The target is a DUF5640 domain-containing protein from Flavobacteriaceae.

Target sequence: MKKIILLLLTTLILTSFNEYPTSEFSIVGKWKGEDEKDIGYITFQDDGYAYFEFQGQIIGGKEFVVNGKKGTMTYEVNYLKTPIEIDIIVQKIESGEINKLLCIVENIEKNVIKLQMDFNGNRPIEFDDKETKIFND

Starting nanobody, numbered sequentially: EVQLVESGGGVVQPGGSLRLSCAASGFTLGSYNMYWYRQAAGIERELIASIYASGDTDYVDSVKGRFTISRDNSENTMYLQMNSLRAEDTGLYYCATRQFLDFGFVNVWGQGTLVTVSS

This is the structural model for those sequences.
Amino acid sequence: MKKIILLLLTTLILTSFNEYPTSEFSIVGKWKGEDEKDIGYITFQDDGYAYFEFQGQIIGGKEFVVNGKKGTMTYEVNYLKTPIEIDIIVQKIESGEINKLLCIVENIEKNVIKLQMDFNGNRPIEFDDKETKIFND
Amino acid sequence: EVQLVESGGGVVQPGGSLRLSCAASGFTLGSYNMYWYRQAAGIERELIASIYASGDTDYVDSVKGRFTISRDNSENTMYLQMNSLRAEDTGLYYCATRQFLDFGFVNVWGQGTLVTVSS
Repeated sequence: MKKIILLLLTTLILTSFNEYPTSEFSIVGKWKGEDEKDIGYITFQDDGYAYFEFQGQIIGGKEFVVNGKKGTMTYEVNYLKTPIEIDIIVQKIESGEINKLLCIVENIEKNVIKLQMDFNGNRPIEFDDKETKIFND
Repeated sequence: EVQLVESGGGVVQPGGSLRLSCAASGFTLGSYNMYWYRQAAGIERELIASIYASGDTDYVDSVKGRFTISRDNSENTMYLQMNSLRAEDTGLYYCATRQFLDFGFVNVWGQGTLVTVSS
């Protein structure tokens, strides 16, 4: 009886550390950027679409238009990486051509993330204070 | 098509003043957040001043009180008034903005204008 209880406690602790964190944090939701920044907010929908407010304009979602061309914006998250990796995937509807915005994310407080995005096709490896942005849920 | 061109750089003695200009084409400057950066030799570019679409401004501590960012929307041009210049202000000065072009975010930079502060 005493050995079985201890084993179950040990198993629960190990199971909690190994299994529990995989879904503890979710990027799904609306994340408001800092005041007066280029990106006012980023939304990651639970159906896989993403969009953001860029200087007063909504960009992304299932279908949007930039310079007369239609696009779709989705995202993929790898929570198993440290820092967490996000691909924001923009597809031109007519051609099928894909452009990816490669990001890293860290949840720094319950409702606060830091996010860094690369525009040159390279995944950021670590946060750079000059390029990192703070977002609040 | 979207382009930024800086001008107004030059050689000045310590304590002197310069006014930099950033002429924008291919977009309406006043609808975007606009930035001044500087780059000293061997150092990464440093953000020094911001003017937001709202008209609000922001400065790093090292230039606060000496530099003033402004814009003239009728001329589609941004300015940096630099007063009480110091040797450490020497460097290449860039204006910049961010655009969403070709389904991606891009930083748009000018070619830079050189400011040399020397006695």

Every structure and every effect on binding described here comes from computation, not from measurement.

## Design 1: F100V/F103Y

Both changes fall in the binder's CDR3. Phe100 rests against the target's Phe54, Ile59, Phe64 and Val66, while Phe103 lies among Phe64, Val66, Lys69 through Gly71, Val90 and Lys92. Predicted binding is sharply reduced, and the starting nanobody remains the incumbent. No reliable complex emerges, and this pair alone cannot tell us which change is responsible.

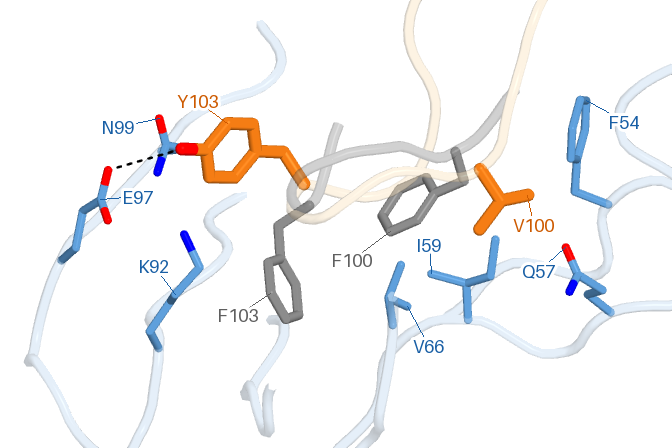
F100V/F103Y near target Phe54, Val66 and Lys92, with old side chains gray, new ones orange and target residues blue. Here and below, any dashes link polar atoms that lie close in one sampled model; some don't hold up in repeat predictions, and the text doesn't count them.

## Design 2: R98W/F100L

Phe100 becomes leucine, and tryptophan replaces CDR3's Arg98, which forms a salt bridge with target Asp38 and touches Phe54 and Phe119. The modelled interaction gets much weaker. The binder cannot be placed with confidence; lost charge, added bulk or the missing ring at 100 could each contribute.

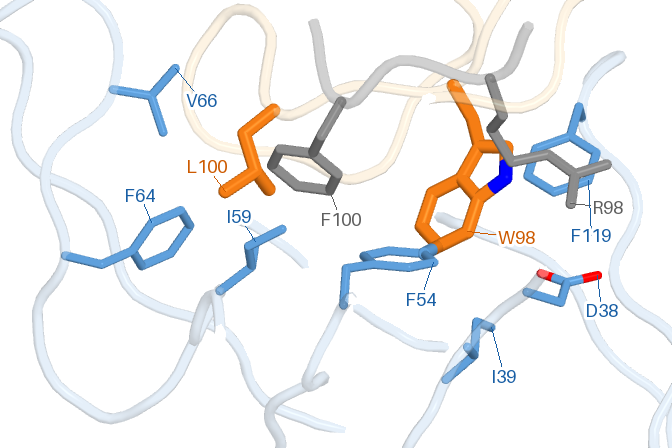
R98W/F100L beside target Asp38, Phe54, Phe64 and Phe119.

## Design 3: F100W

Here Phe100 alone changes, presenting a larger ring to its hydrophobic patch on the target's strands. Predicted binding is essentially unchanged, so the incumbent stays. Trp100 gives up target Val66 but reaches Phe52, Met73, Val90 and Leu101. The patch apparently has room for extra bulk without rewarding it.

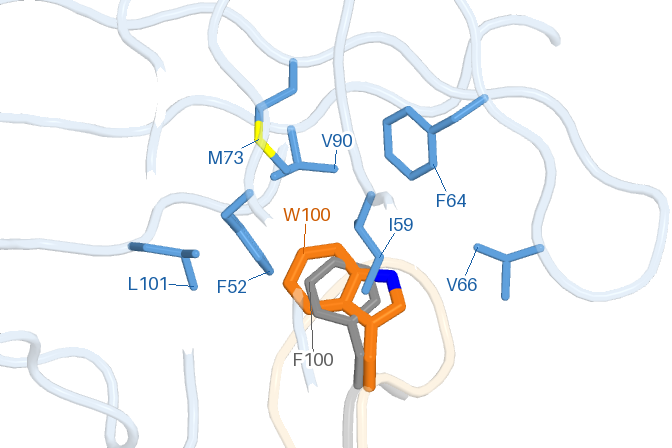
F100W among target Phe52, Phe64, Met73 and Leu101.

## Design 4: Q99M

Gln99 in CDR3 only grazes target Phe54. Methionine is predicted to boost binding, and this design becomes the incumbent. Met99 also just grazes Phe54, so its own contacts do not explain the gain. The loop may settle differently: binder Arg98 gains a backbone hydrogen bond with target Gln55, and binder Phe105 trades target Met117 for Ile59.

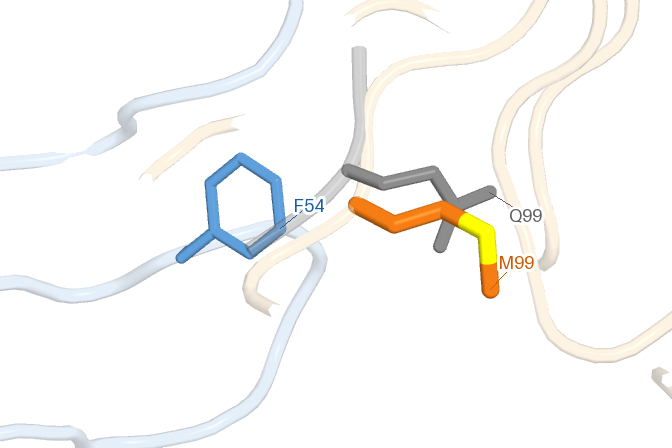
Q99M next to target Phe54.

## Design 5: F100V

With Met99 in place, valine replaces the Phe100 ring that meets target Phe54, Ile59, Phe64 and Val66. Predicted binding falls steeply, leaving no dependable pose. Since tryptophan is tolerated, valine is probably too small to fill this patch. That could be enough to account for design 1.

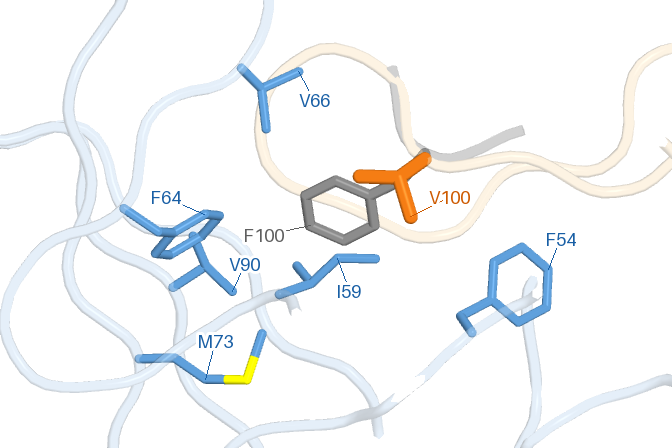
F100V facing target Phe54, Ile59, Phe64 and Val66.

## Design 6: N33K

In CDR1, Asn33 hydrogen-bonds to target Asp38 and the Lys37 backbone, and makes a backbone hydrogen bond with Gln55. With lysine, the modelled interaction is far weaker. Lys33 merely brushes Asp38 and Gln55, and binder Arg98 loses its bond to Gln55. A long, flexible side chain seems unable to reproduce the short amide's geometry.

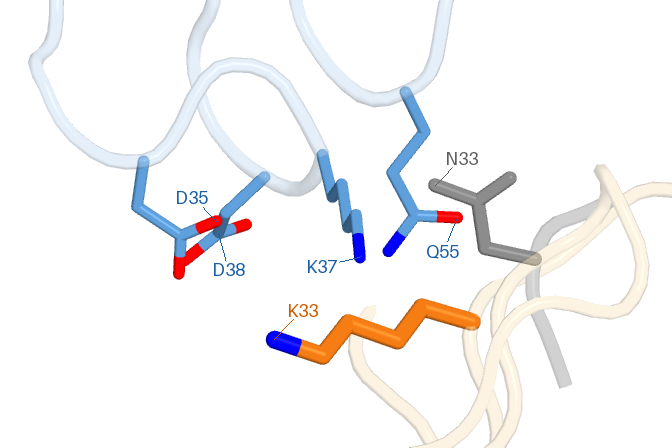
N33K near target Lys37, Asp38 and Gln55.

## Design 7: N33R

Arginine now takes Asn33's place between target Lys37, Asp38 and Gln55. This is predicted to diminish binding greatly. Arg33 does form salt bridges with target Asp35 and Asp38, but it approaches the like-charged Lys133. Binder Arg98 also loses its bonds to Asp38 and Gln55, and Phe100 leaves target Phe54. The new ion pairs probably cost more in disruption than they return.

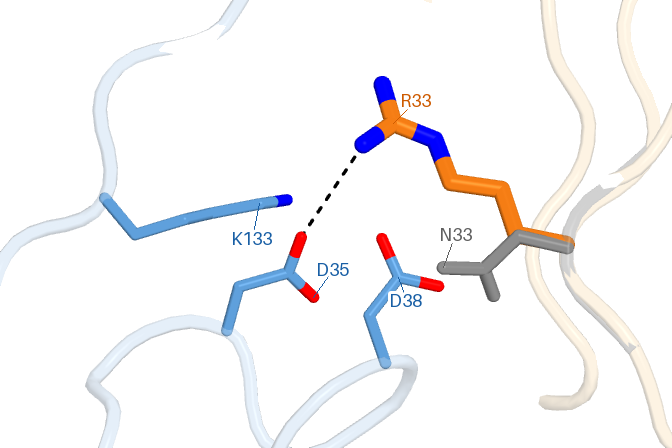
N33R with target Asp35, Asp38 and Lys133, the old binder overlaid on the new pose.

## Design 8: Y35V

Tyr35 in CDR1 leans on target Asp38 and hydrogen-bonds to it. Predicted binding is reduced with valine. Val35 makes no consistent contact, and binder Asn33 loses its own bond to Asp38, suggesting that tyrosine's reach and hydroxyl help hold that carboxylate in place.

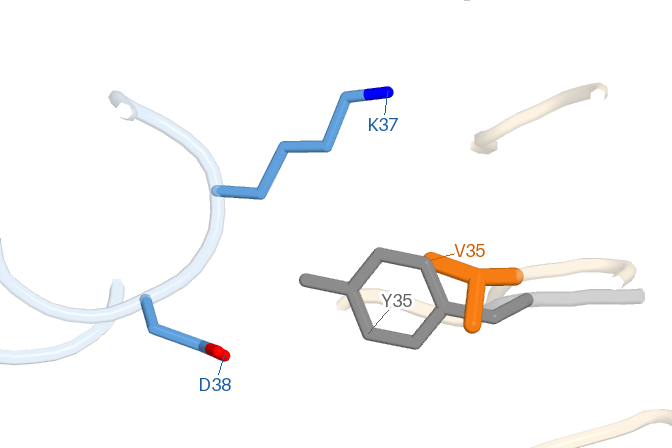
Y35V beside target Lys37 and Asp38.

## Design 9: R98L/F103W

In the incumbent, Arg98 pairs with target Glu36 and Asp38 and contacts Phe54, Gln55 and Phe119, while Phe103 sits among Phe64, Val66, Val90 and Lys92. The modelled interaction is about as strong as before, and neither change is kept. Leu98 still touches Asp38, Phe54 and Phe119, and Trp103 preserves the old ring's contacts, although binder Asp102 loses its salt bridge to Lys92. The charge at 98 looks dispensable, unless tryptophan is compensating.

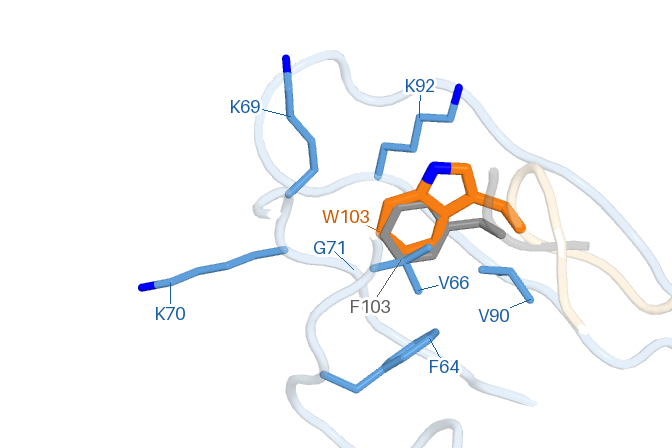
F103W among target Phe64, Val66, Val90 and Lys92.

## Design 10: R98L/F103Y

Leucine again replaces Arg98 beside target Asp38, this time with tyrosine in Phe103's site by Val66 and Val90. Predicted binding is greatly reduced, with no trustworthy pose. Only residue 103 differs from design 9, which implicates tyrosine, at least alongside Leu98. Because the larger tryptophan fits, a poorly accommodated hydroxyl is a likelier cause than overall size.

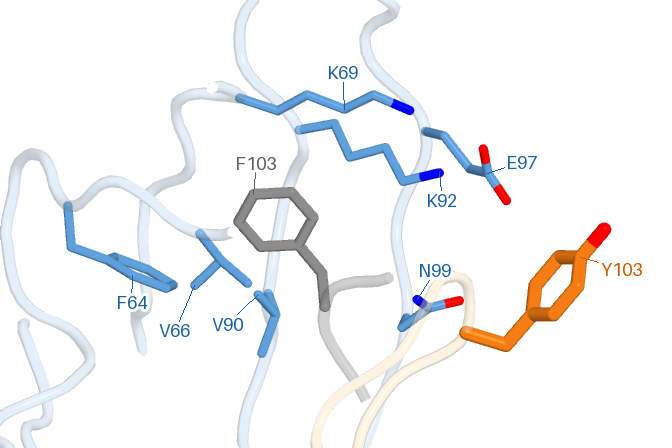
F103Y overlaid on the earlier pose, near target Val90, Lys92, Glu97 and Asn99.

## Design 11: N33D/T97H

Aspartate replaces Asn33, a hydrogen-bond partner of target Asp38, and histidine replaces CDR3's Thr97, which scarcely reaches Gln55. The modelled interaction weakens drastically, and no convincing complex forms. Repulsion between Asp33 and target Asp38 is plausible, but the bulkier His97 cannot be ruled out.

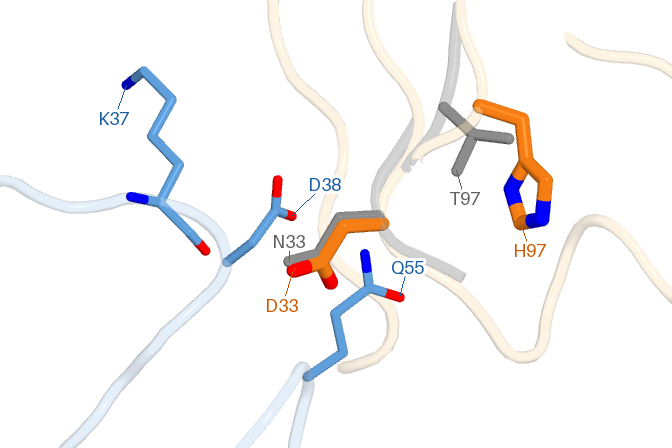
N33D/T97H overlaid on the earlier pose, with target Lys37, Asp38 and Gln55.

## Design 12: G104R

Gly104 in CDR3 makes only glancing contact with target Asn99. Predicted binding is improved with arginine, which joins Met99 in the incumbent. Arg104 forms a salt bridge with target Glu97 and lies against Asn99, hydrogen-bonding to it. Binder Phe105 also reaches target Met73, and binder Asn107 bonds to Asn120. The long side chain likely recruits polar partners that glycine leaves unused.

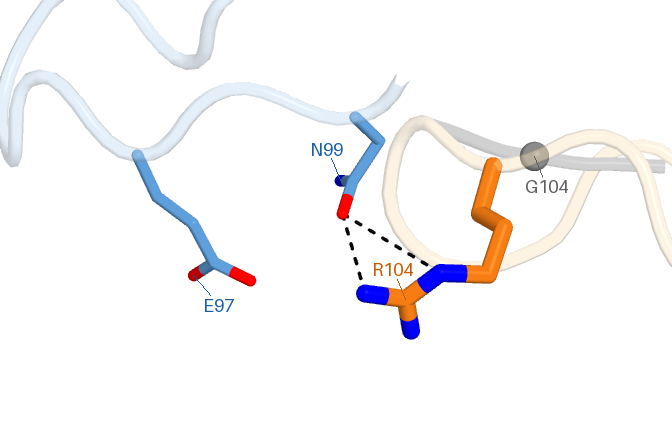
G104R with target Glu97 and Asn99.

## Design 13: Y32T

Tyr32 in CDR1 rests on target Gln55. Threonine leaves predicted binding about level and is not carried forward. Thr32 hardly meets Gln55, and a few polar contacts from CDR3 disappear, yet with so little effect that the ring seems peripheral.

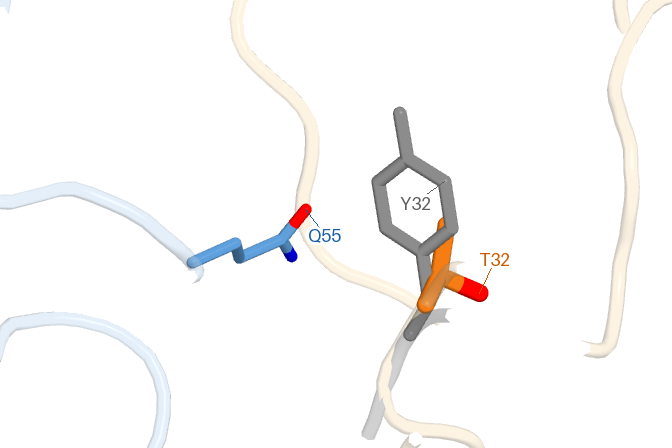
Y32T beside target Gln55.

## Design 14: D56S/R98H

Asp56 in CDR2 lies against target Glu36, another acid. Arg98, as now modelled, touches target Asp38, Gln55 and Phe119, pairs with Glu131 and sits near Lys133. Together the changes make the modelled interaction stronger, and both enter the incumbent. Ser56 hydrogen-bonds to Glu36, His98 hydrogen-bonds to Asp38 while keeping Gln55 and Phe119, and binder Asp58 gains a salt bridge to target Lys37. Relief of like-charge repulsion at either site could explain the gain.

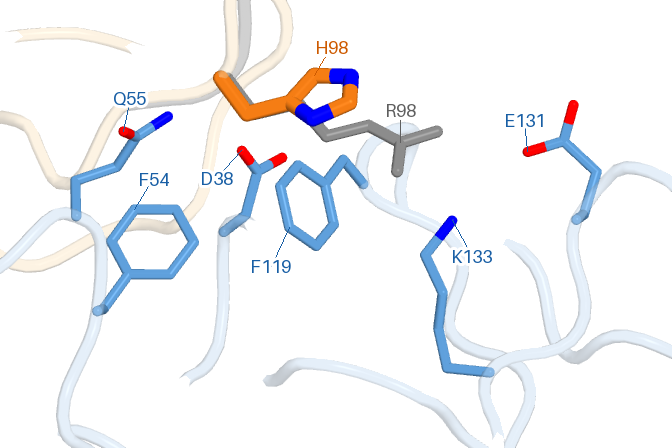
R98H among target Asp38, Gln55, Phe119, Glu131 and Lys133.

## Design 15: H98L/N107L

His98 and Asn107 in CDR3 both touch target Phe119, and His98 also bonds to Asp38. With two leucines, predicted binding is effectively unchanged, so the incumbent stands. Both still meet Phe119, and Leu98 adds Phe54 while keeping the backbone bond with Gln55. Hydrophobic contact may offset the lost hydrogen bond to Asp38.

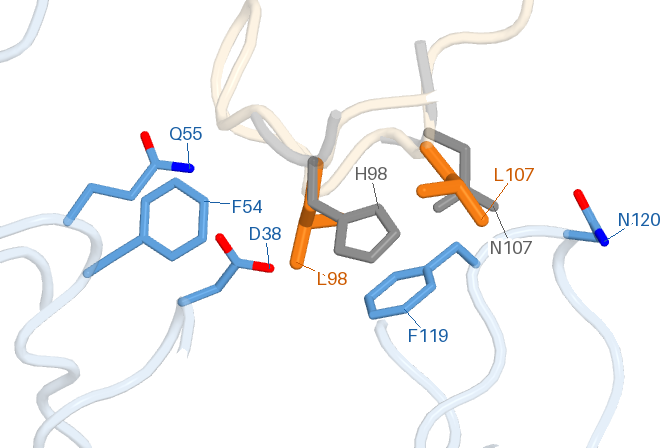
H98L/N107L near target Asp38, Phe54 and Phe119.

## The resulting nanobody

The best overall is design 14, which carries D56S/R98H/Q99M/G104R and has much stronger predicted binding than the start.

Final sequence: EVQLVESGGGVVQPGGSLRLSCAASGFTLGSYNMYWYRQAAGIERELIASIYASGSTDYVDSVKGRFTISRDNSENTMYLQMNSLRAEDTGLYYCATHMFLDFRFVNVWGQGTLVTVSS

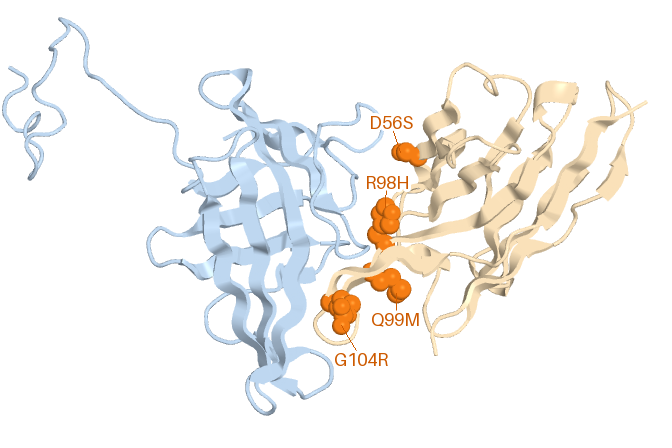
The whole final complex, with the target pale blue, the binder pale orange and side chains changed from the start as orange spheres.

## What this target wants

The predictions favor an aromatic CDR3, with Phe100, Phe103 and Phe105 covering the hydrophobic face of the target's strands. Position 100 accepts phenylalanine or tryptophan, but not valine. At 103, keep phenylalanine or perhaps tryptophan and avoid tyrosine, though that evidence comes from paired changes. Phe105 is never varied, so its importance is inferred from contacts alone.

Around the target's loop from Glu36 to Asp38, the models favor well-placed hydrogen bonds over added positive charge. Keep binder Asn33 and Tyr35, and avoid lysine, arginine and possibly aspartate at 33. Ser56 and His98 are favored as a pair that removes close like charges, although leucine also appears acceptable at 98.

Beside the aromatic core, the predictions prefer binder Arg104, within reach of target Asn99 and Glu97, and Met99, whose benefit seems indirect.